# Reading a nanobody interface on a DUF2442 protein, one variant at a time

The starting design was a 123-residue nanobody (VHH) modelled against a DUF2442 domain-containing protein from Rhodobacterales. All structures here were generated by a model, and the binding effects were predicted from them, not measured.

Target sequence: MNDQDPEIIYSKRTGSYLVDNERVEVLIYKSDTDPQWILEVVNRNGTSIVWDDAFINDDMAWRVFQDTVENEGIRAFLDEDDPRMTVH

Starting nanobody: QVQLVESGGGLAKPGGSLRLSCVATGTDGRPRVMGWYRQAPGKDRELVAEINIVGVTKYADSVKGRFTISRDDAKNAVYLQMSDLKSEDTAVYYCNIAVPDGPSPMSRLYNYWGQGTRVTVSS

Modelled complex:
Amino acid sequence: MNDQDPEIIYSKRTGSYLVDNERVEVLIYKSDTDPQWILEVVNRNGTSIVWDDAFINDDMAWRVFQDTVENEGIRAFLDEDDPRMTVH
Amino acid sequence: QVQLVESGGGLAKPGGSLRLSCVATGTDGRPRVMGWYRQAPGKDRELVAEINIVGVTKYADSVKGRFTISRDDAKNAVYLQMSDLKSEDTAVYYCNIAVPDGPSPMSRLYNYWGQGTRVTVSS
């Protein structure tokens, strides 16, 4: 049994957002015992898209999400078998 | 190829203890979510416990206070310490891990399942 169970802390940026008129869930969170923040995006089918690195603060994670949207739009978050992935 | 090797199941008496282990090999990235599911005869597979990359745990109500999940990222392993076992805990227990599918910086998570380890609790 652990001495202390960690608790999750969510950034105020955590929430539902529209990308190219399609809703995604943006999760920016950390353990209360770890200063680093995790960025996770869940697409409409429930697939998690994750970043390998953690971030020193939640604003950095948010900026990476914004940059991803600007550079790739919704295609960054689609499942590999989504028809829009194969239309090139 | 990702492979999961489960161990630690078997026969226990009510009130007894067992410790399940699951070790993942062939992963390209650090597992994000690791957990245990179980399926009793004639029932659907259900979540027992999970632990995410920041160490936050989630348990089924029926096992809270009796089971403890933990992970060892150096070994790509997840453990389930089962105490105060009951006949209702009889099931096949499956390890599940969610692992990124490729090179950084951004990847999709894929779920992988173990073959199952049988736990039988009988008087």

Numbering runs sequentially along each chain, without an antibody scheme. The binder's CDR3 lay along the target strand running from Thr47 to Trp51. Binder Ser107 and Leu109 paired their backbones with target Val50 and Ser48, while binder Met106 rested against target Ile49, Trp51 and helical Ala76.

CDR2 covered a second patch, with Ile53, Val54 and Val56 spread over target Pro6, Ile8, Tyr29, Ser31 and Ile38. From CDR1, Arg32 reached target Val50 and Trp51. Each variant was built on the best design at that point, called the parent.

## Asn52→Asp + Val54→Thr + Tyr110→Phe

In CDR2, Asn52 grazed target Ile8 and Tyr29, and Val54 packed against target Tyr29, Ser31 and Ile38. In CDR3, Tyr110 hydrogen-bonded to target Glu80.

Predicted binding was reduced, and no reliable pose emerged. The variant put charge and polarity beside a largely nonpolar patch and removed the tyrosine hydroxyl. Any of these could have contributed.

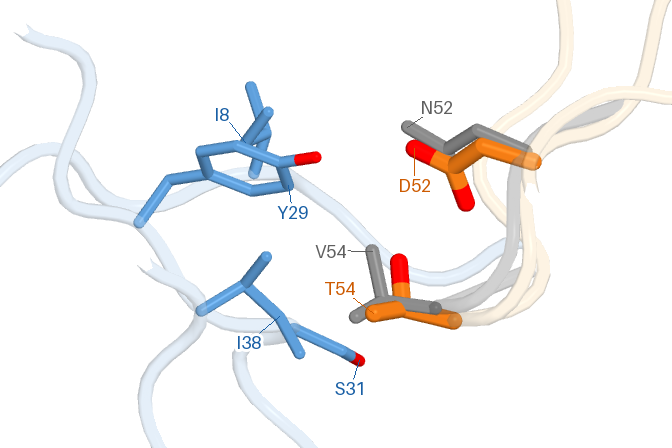
Val54→Thr and Asn52→Asp overlaid on the parent's pose near target Ile8, Tyr29, Ser31 and Ile38, with old side chains gray, new ones orange and target residues blue. These views use one predicted model apiece and draw its polar contacts as dashes; some don't hold up in repeat predictions, and the text doesn't count them.

## Met106→Phe + Ser107→Arg

Both positions lie in CDR3. Met106 sat against target Ile49, Trp51 and Ala76, and Ser107 bonded through its backbone to target Val50.

This variant was more likely to bind, by the model, and became the parent. Phe106 kept the methionine's contacts and also reached target Thr68. Arg107 preserved the backbone bond and added a salt bridge to target Asp52. Elsewhere, binder Arg108 gained contact with target Ile49, and binder Asp101 no longer sat near the like charge of target Glu80. Better packing and charge pairing are both plausible reasons.

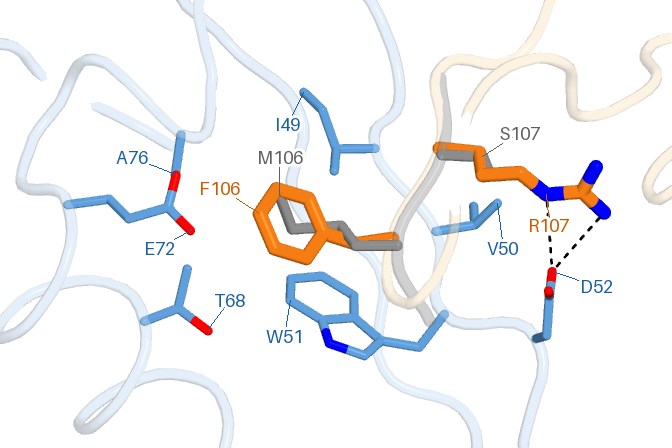
Met106→Phe and Ser107→Arg with target Ile49, Val50, Trp51, Asp52, Thr68 and Ala76.

## Pro105→Ser

In this parent, CDR3's Pro105 made only glancing contact with target Val50, Trp51 and Asp52.

The substitution was expected to reduce affinity. Ser105 brushed target Trp51 and Asp52, but neighbouring Ser104 lost its hydrogen bond to that aspartate. Proline's ring restricts the backbone, so it may have served mainly to shape the loop.

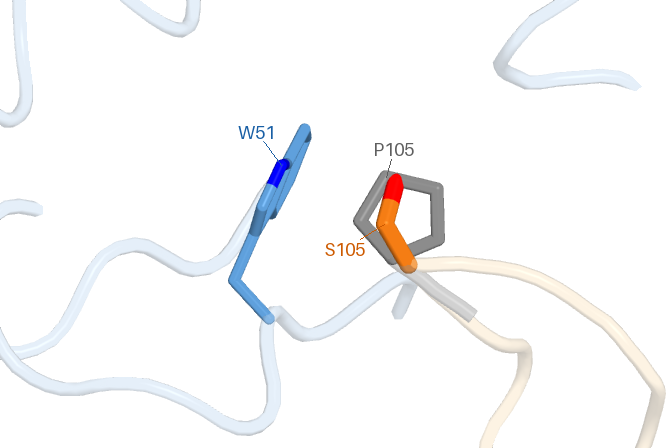
Pro105→Ser beside target Trp51.

## Pro105→Arg + Phe106→Met + Arg107→Ala

Pro105 lay lightly against the target, Phe106 filled the space between target Ile49, Trp51, Thr68 and Ala76, and Arg107 paired with target Val50 and Asp52.

The combination was predicted to be severely damaging, and the model could not place it confidently. Methionine had already fitted at 106 in the starting design, so the loss of the proline and the salt bridge seems the likelier cause.

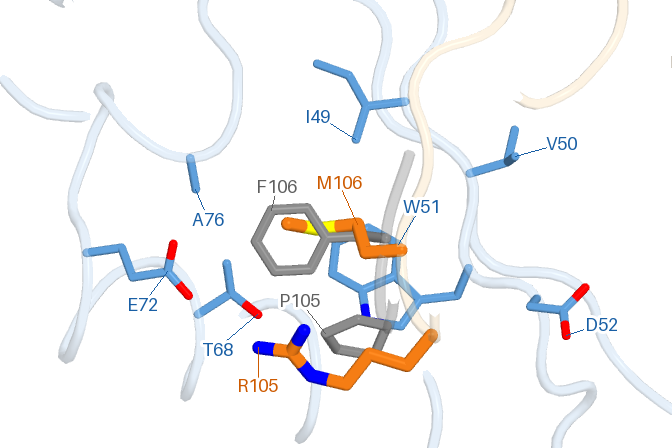
Phe106→Met and Pro105→Arg near target Ile49, Val50, Trp51, Asp52, Thr68 and Ala76.

## Val54→Arg + Phe106→Leu + Arg107→Glu

Val54 covered target Tyr29, Ser31 and Ile38. Phe106 occupied the pocket beside target Trp51, and Arg107 formed the salt bridge to target Asp52.

Predicted binding fell sharply, with no dependable pose. Glutamate at 107 would face a like charge, and arginine at 54 would bring a bulky charged group onto a mostly nonpolar surface. The leucine's share could not be separated out.

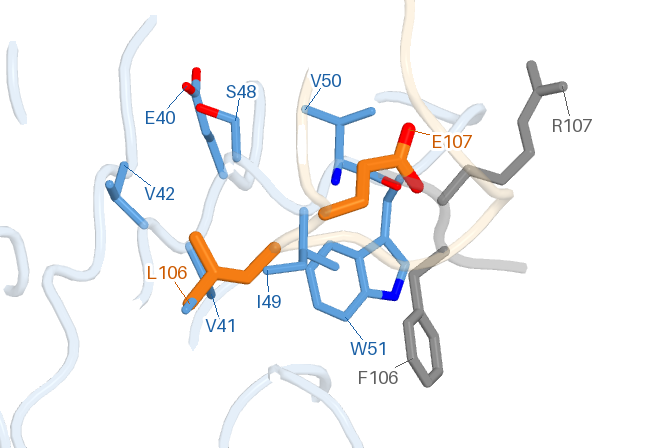
Phe106→Leu and Arg107→Glu overlaid on the parent's pose, with target Glu40 to Val42 and Ser48 to Trp51.

## Arg108→Pro

CDR3's Arg108 lay across target Thr47 and Ile49 and hydrogen-bonded to the backbone of target Ala76 and Leu78.

This substitution alone left the design far less likely to bind, by the model, and without a settled pose. Proline cannot make those side-chain bonds. It probably also distorted the stretch between binder residues 107 and 109, which both paired with the target strand.

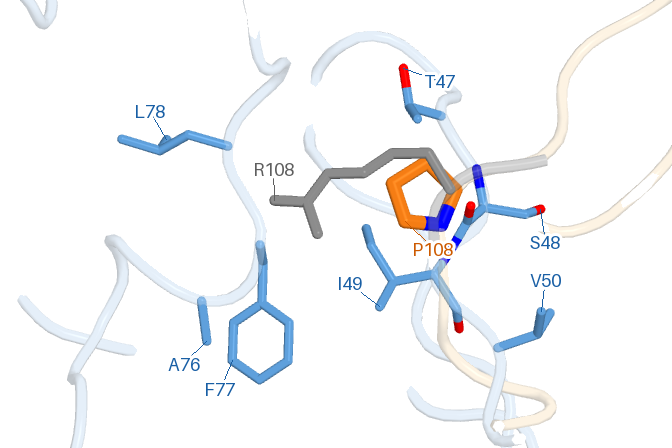
Arg108→Pro overlaid on the parent's pose, with target Thr47 to Val50 and Ala76 to Leu78.

## Val54→Leu

Val54, in CDR2, rested on target Tyr29, Ser31 and Ile38.

Leucine was predicted to be advantageous and was carried forward. It retained those contacts and extended to target Lys30. The longer nonpolar side chain probably covered this part of the sheet more completely.

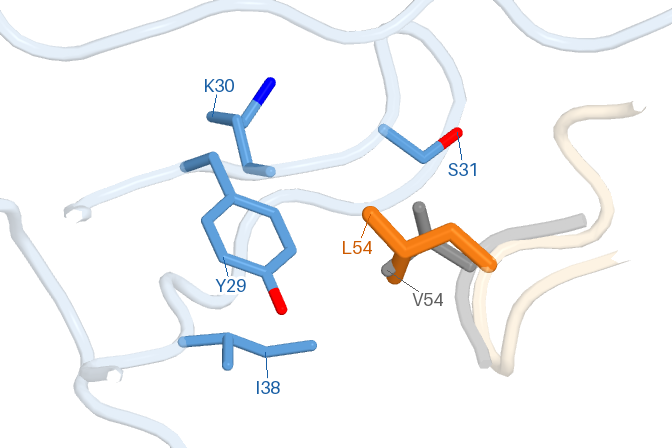
Val54→Leu against target Tyr29, Lys30, Ser31 and Ile38.

## Leu54→Ser + Phe106→Tyr + Tyr110→Asn

Leu54 spanned target Tyr29 to Ser31 and Ile38, Phe106 sat in the pocket by target Trp51, and Tyr110 bonded to target Glu80.

A large drop in affinity was expected, and no credible pose was found. Serine would leave the CDR2 patch uncovered, tyrosine would add a hydroxyl to a mostly nonpolar pocket, and asparagine might fall short of the glutamate.

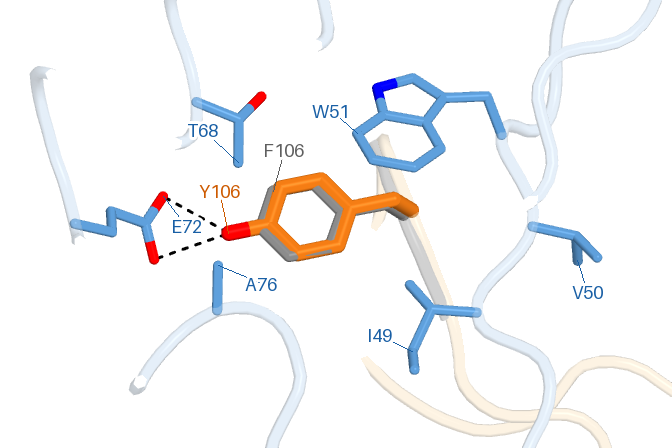
Phe106→Tyr near target Ile49, Val50, Trp51, Thr68, Glu72 and Ala76.

## Ser104→Val + Phe106→Ile + Leu109→Tyr

Within CDR3, Ser104 hydrogen-bonded to target Asp52 and Phe106 filled its pocket. Leu109 paired with the backbone of target Ser48 and lay against Ser48 and Val50.

Predicted binding was greatly reduced, again without a trustworthy pose. Valine and isoleucine branch close to the backbone and may have suited the loop poorly, while tyrosine may have crowded the strand.

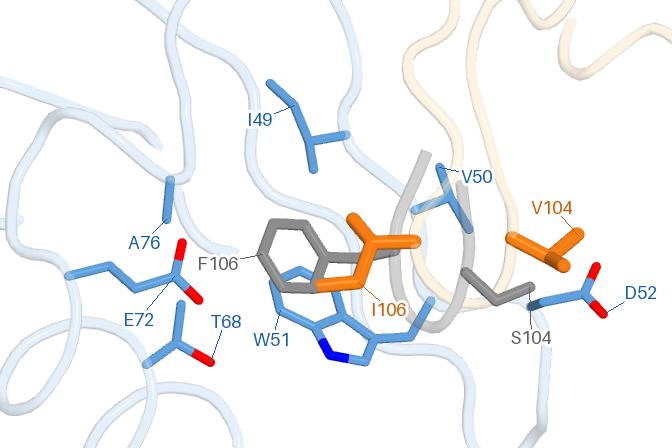
Phe106→Ile and Ser104→Val near target Ile49 to Asp52, Thr68 and Ala76.

## Pro105→Ser with Leu54 in place

In the current parent, Pro105 made a backbone hydrogen bond with target Asp52.

As before, serine was predicted to be damaging. It only skimmed target Trp51 and Asp52, and binder Ser104 again lost its bond, although binder Thr57 gained one to target Asp5. The repeat supported a role for proline in shaping the loop.

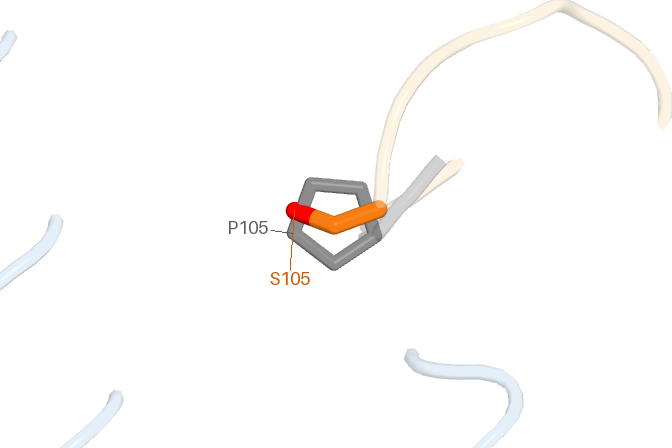
Pro105→Ser, with no target residue near enough to be drawn.

## Val56→Lys + Ser104→Gly + Phe106→Met

CDR2's Val56 touched target Pro6 and Ile8. Ser104 bonded to target Asp52, and Phe106 contacted target Ile49, Trp51, Thr68 and Ala76.

Together these substitutions were expected to enhance affinity, and the variant became the parent. Lys56 lay against target Asp5 and Ile8, binder Thr57 gained packing and a backbone bond with target Asp5, and binder Leu54 reached target Ile8. Met106 matched the phenylalanine's contacts, while Gly104 scarcely met target Asp52.

Lysine suits this spot in principle, with a nonpolar stem for the isoleucine and a positive tip near an acidic loop. No salt bridge was seen, however, and the gain belonged to the set as a whole.

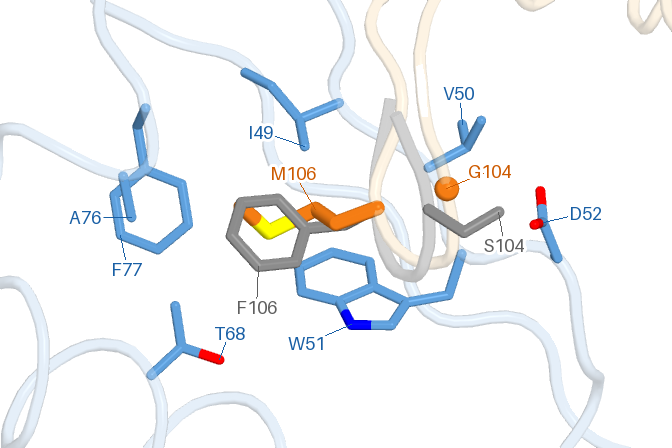
Phe106→Met and Ser104→Gly with target Ile49 to Asp52, Thr68, Ala76 and Phe77.

## Tyr110→Asp

Tyr110 hydrogen-bonded to Glu80, in a loop of the target.

With aspartate there, the design was less likely to bind, by the model. Asp110 made no lasting target contact, probably because it was too short and carried the same charge as the glutamate.

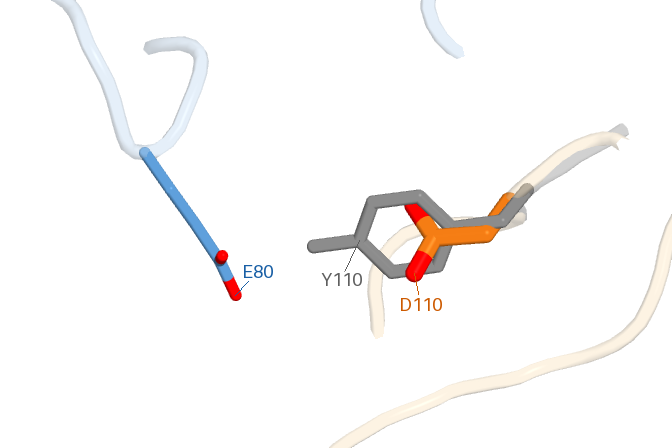
Tyr110→Asp beside target Glu80.

## Asp28→Phe + Lys56→Val + Pro105→Ser

CDR1's Asp28 had no stable target contact. Lys56 lay on target Asp5 and Ile8, and Pro105 bonded through its backbone to target Asp52.

Predicted binding was much reduced. Phe28 found no partner, Val56 settled on target Pro6 and Ile8, and Ser105 kept the backbone bond. Binder Leu54 lost its packing on target Ile38, as did binder Thr57 on target Asp5, suggesting a looser CDR2.

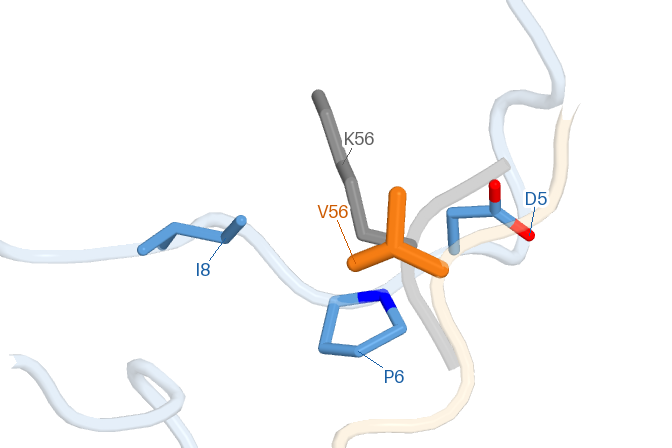
Lys56→Val near target Asp5, Pro6 and Ile8.

## Pro31→Ile + Arg32→His

In CDR1, Pro31 had no steady partner, while Arg32 rested on target Val50 and bonded to the backbone of target Trp51.

The pair was expected to reduce affinity. Ile31 stayed clear of the target, and His32 kept the packing but lost the bond, plausibly for lack of reach. New links from binder Asp101 to target Arg84 and from binder Leu109 to target Thr86 evidently did not compensate.

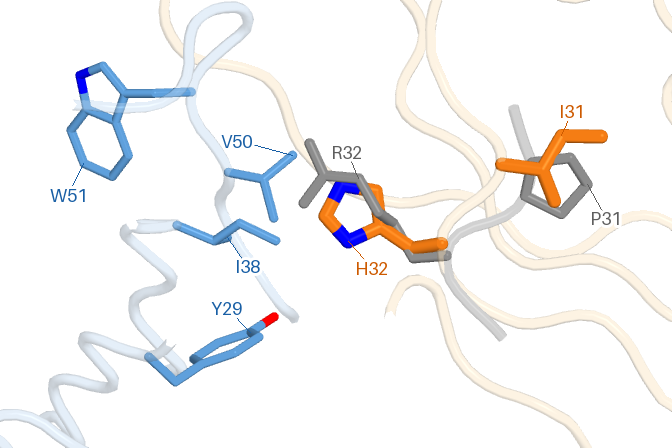
Arg32→His and Pro31→Ile with target Tyr29, Ile38, Val50 and Trp51.

## Ile53→Leu + Lys56→Val + Pro105→Ser

CDR2's Ile53 just brushed target Ile38. Lys56 contacted target Asp5 and Ile8, and Pro105 bonded to target Asp52.

The model judged this variant far less likely to bind. Leu53 packed against target Ile38 and Ser105 retained the backbone bond, but Val56 touched only target Pro6. Binder Leu54 left target Ile8, and binder Thr57 lost its packing and backbone bond with target Asp5. The weaker hold on the target's N-terminal segment may explain the drop.

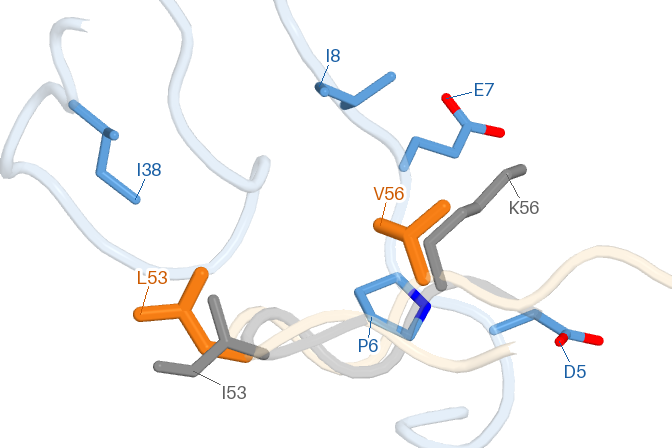
Lys56→Val and Ile53→Leu with target Asp5 to Ile8 and Ile38.

## Arg32→His + Lys56→Val + Pro105→Ser

Arg32 engaged target Val50 and Trp51, Lys56 met target Asp5 and Ile8, and Pro105 paired with target Asp52.

Predicted binding was reduced. His32 again lacked the bond to target Trp51, Val56 moved to target Pro6 and Ile8, and Ser105 held its backbone bond. Every variant combining Val56 and Ser105 on this parent fared worse, but serine had already been unfavorable alone, so the lysine's own value stayed uncertain.

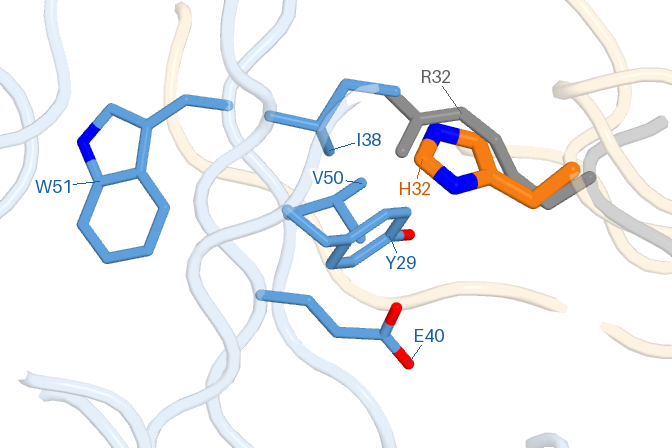
Arg32→His near target Tyr29, Ile38, Glu40, Val50 and Trp51.

## Gly55→Asn + Arg107→Tyr + Leu109→Gln

CDR2's Gly55 skimmed target Asp5 and Pro6. Arg107 and Leu109 paired with the target strand, the arginine also bridging to target Asp52.

These substitutions were predicted to be strongly damaging. Asn55 made only light contact, and the strand pairing survived, with Gln109 still on target Ser48 and Val50. Tyr107 merely leaned on target Asp52. Binder Arg32 swapped its bond to target Trp51 for target Glu40 and Ser48, and binder Pro100 and Thr57 lost packing. Backbone pairing apparently could not make up for the lost salt bridge and shifted side chains.

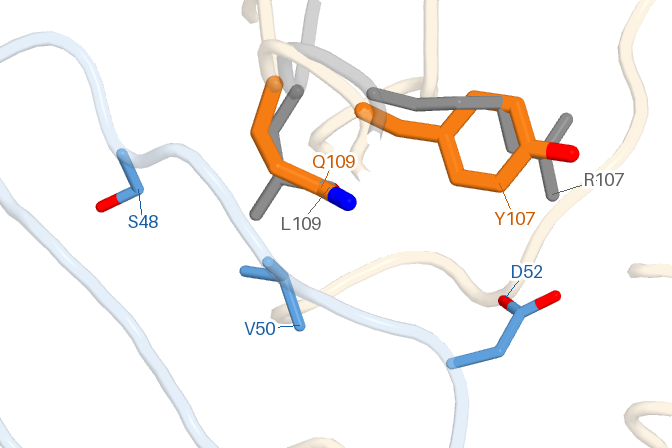
Leu109→Gln and Arg107→Tyr along target Ser48, Val50 and Asp52.

## Leu54→Val + Tyr110→Phe

Leu54 covered target Ile8, Tyr29, Lys30, Ser31 and Ile38, while Tyr110 bonded to target Glu80.

Affinity was expected to fall steeply. Val54 reached only target Ile8 and Ser31. Phe110, lacking the hydroxyl, packed instead on target Asp82, Arg84 and Met85, and binder Tyr112 also met target Arg84. The reduced coverage fitted the earlier preference for leucine, though the missing hydrogen bond probably mattered too.

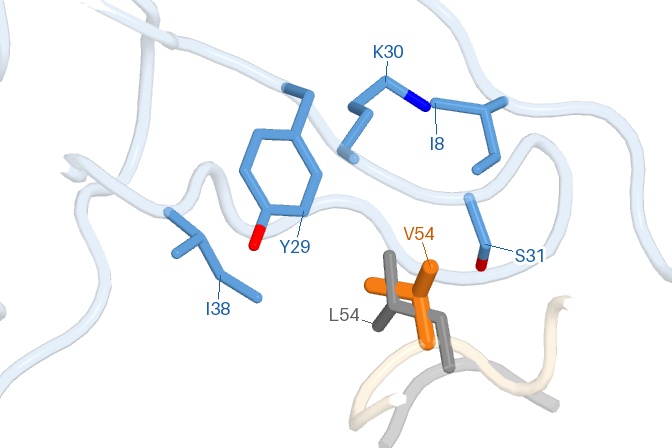
Leu54→Val against target Ile8, Tyr29, Lys30, Ser31 and Ile38.

## Asp28→Phe + Ile53→Leu

Asp28 made no steady contact, and Ile53 only grazed target Ile38.

Predicted binding was reduced. Phe28 remained off the target, and Leu53 packed on target Ile38. Binder Leu54 lost target Lys30, but binder Thr57 gained a bond to target Asn2 and binder Arg107 packed on target Asp52. These mixed changes did not clearly explain the result.

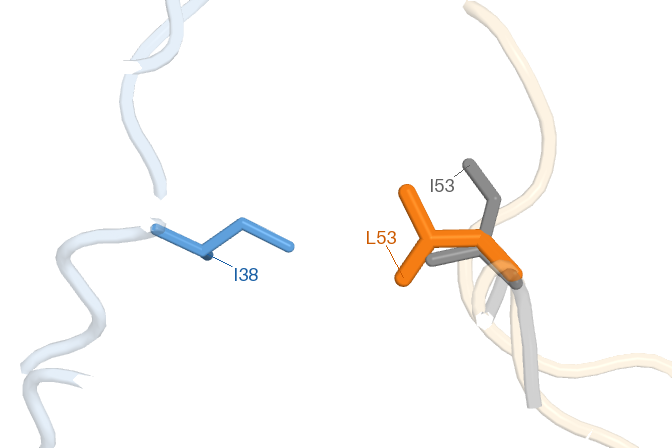
Ile53→Leu beside target Ile38.

## The final design and what this target wants

The best design overall carried Val54→Leu + Val56→Lys + Ser104→Gly + Ser107→Arg, with position 106 back at methionine. It was far more likely to bind than the starting design, by the model, although confidence in its interface was only moderate.

Final nanobody: QVQLVESGGGLAKPGGSLRLSCVATGTDGRPRVMGWYRQAPGKDRELVAEINILGKTKYADSVKGRFTISRDDAKNAVYLQMSDLKSEDTAVYYCNIAVPDGPGPMRRLYNYWGQGTRVTVSS

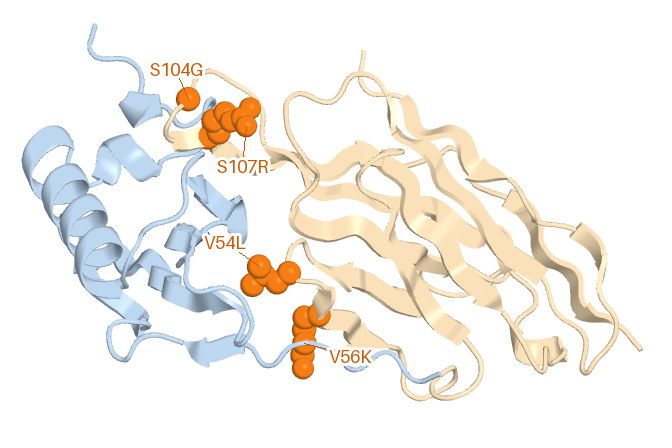
The whole final complex, with the target pale blue, the binder pale orange and side chains that differ from the start as orange spheres.

The predictions favored a CDR3 paired with the target strand through binder positions 107 and 109, with arginine at 107 facing target Asp52 and leucine at 109 lying over target Val50. Methionine or phenylalanine at 106 suited the pocket formed by target Ile49, Trp51, Thr68 and Ala76. Single substitutions supported keeping Pro105, Arg108 for the target backbone at Ala76 and Leu78, and Tyr110 as a long hydrogen-bond donor to target Glu80.

In CDR2, the clearest preference was for leucine over valine at 54, covering the patch around target Tyr29 and Ile38. Lys56 near target Asp5, Gly104 in CDR3 and the long-reaching Arg32 in CDR1 were favored too, but like Arg107 they were tested only in combinations. Binder Thr57 added a hold on target Asp5.

The predictions argued against acidic side chains facing target Asp52 or Glu80, proline at 108 within the paired strand, serine at 105, and polar or charged residues at 54, though those last were never tried alone. New contacts with the target's C-terminal tail did not rescue variants that had given up their original hydrogen bonds.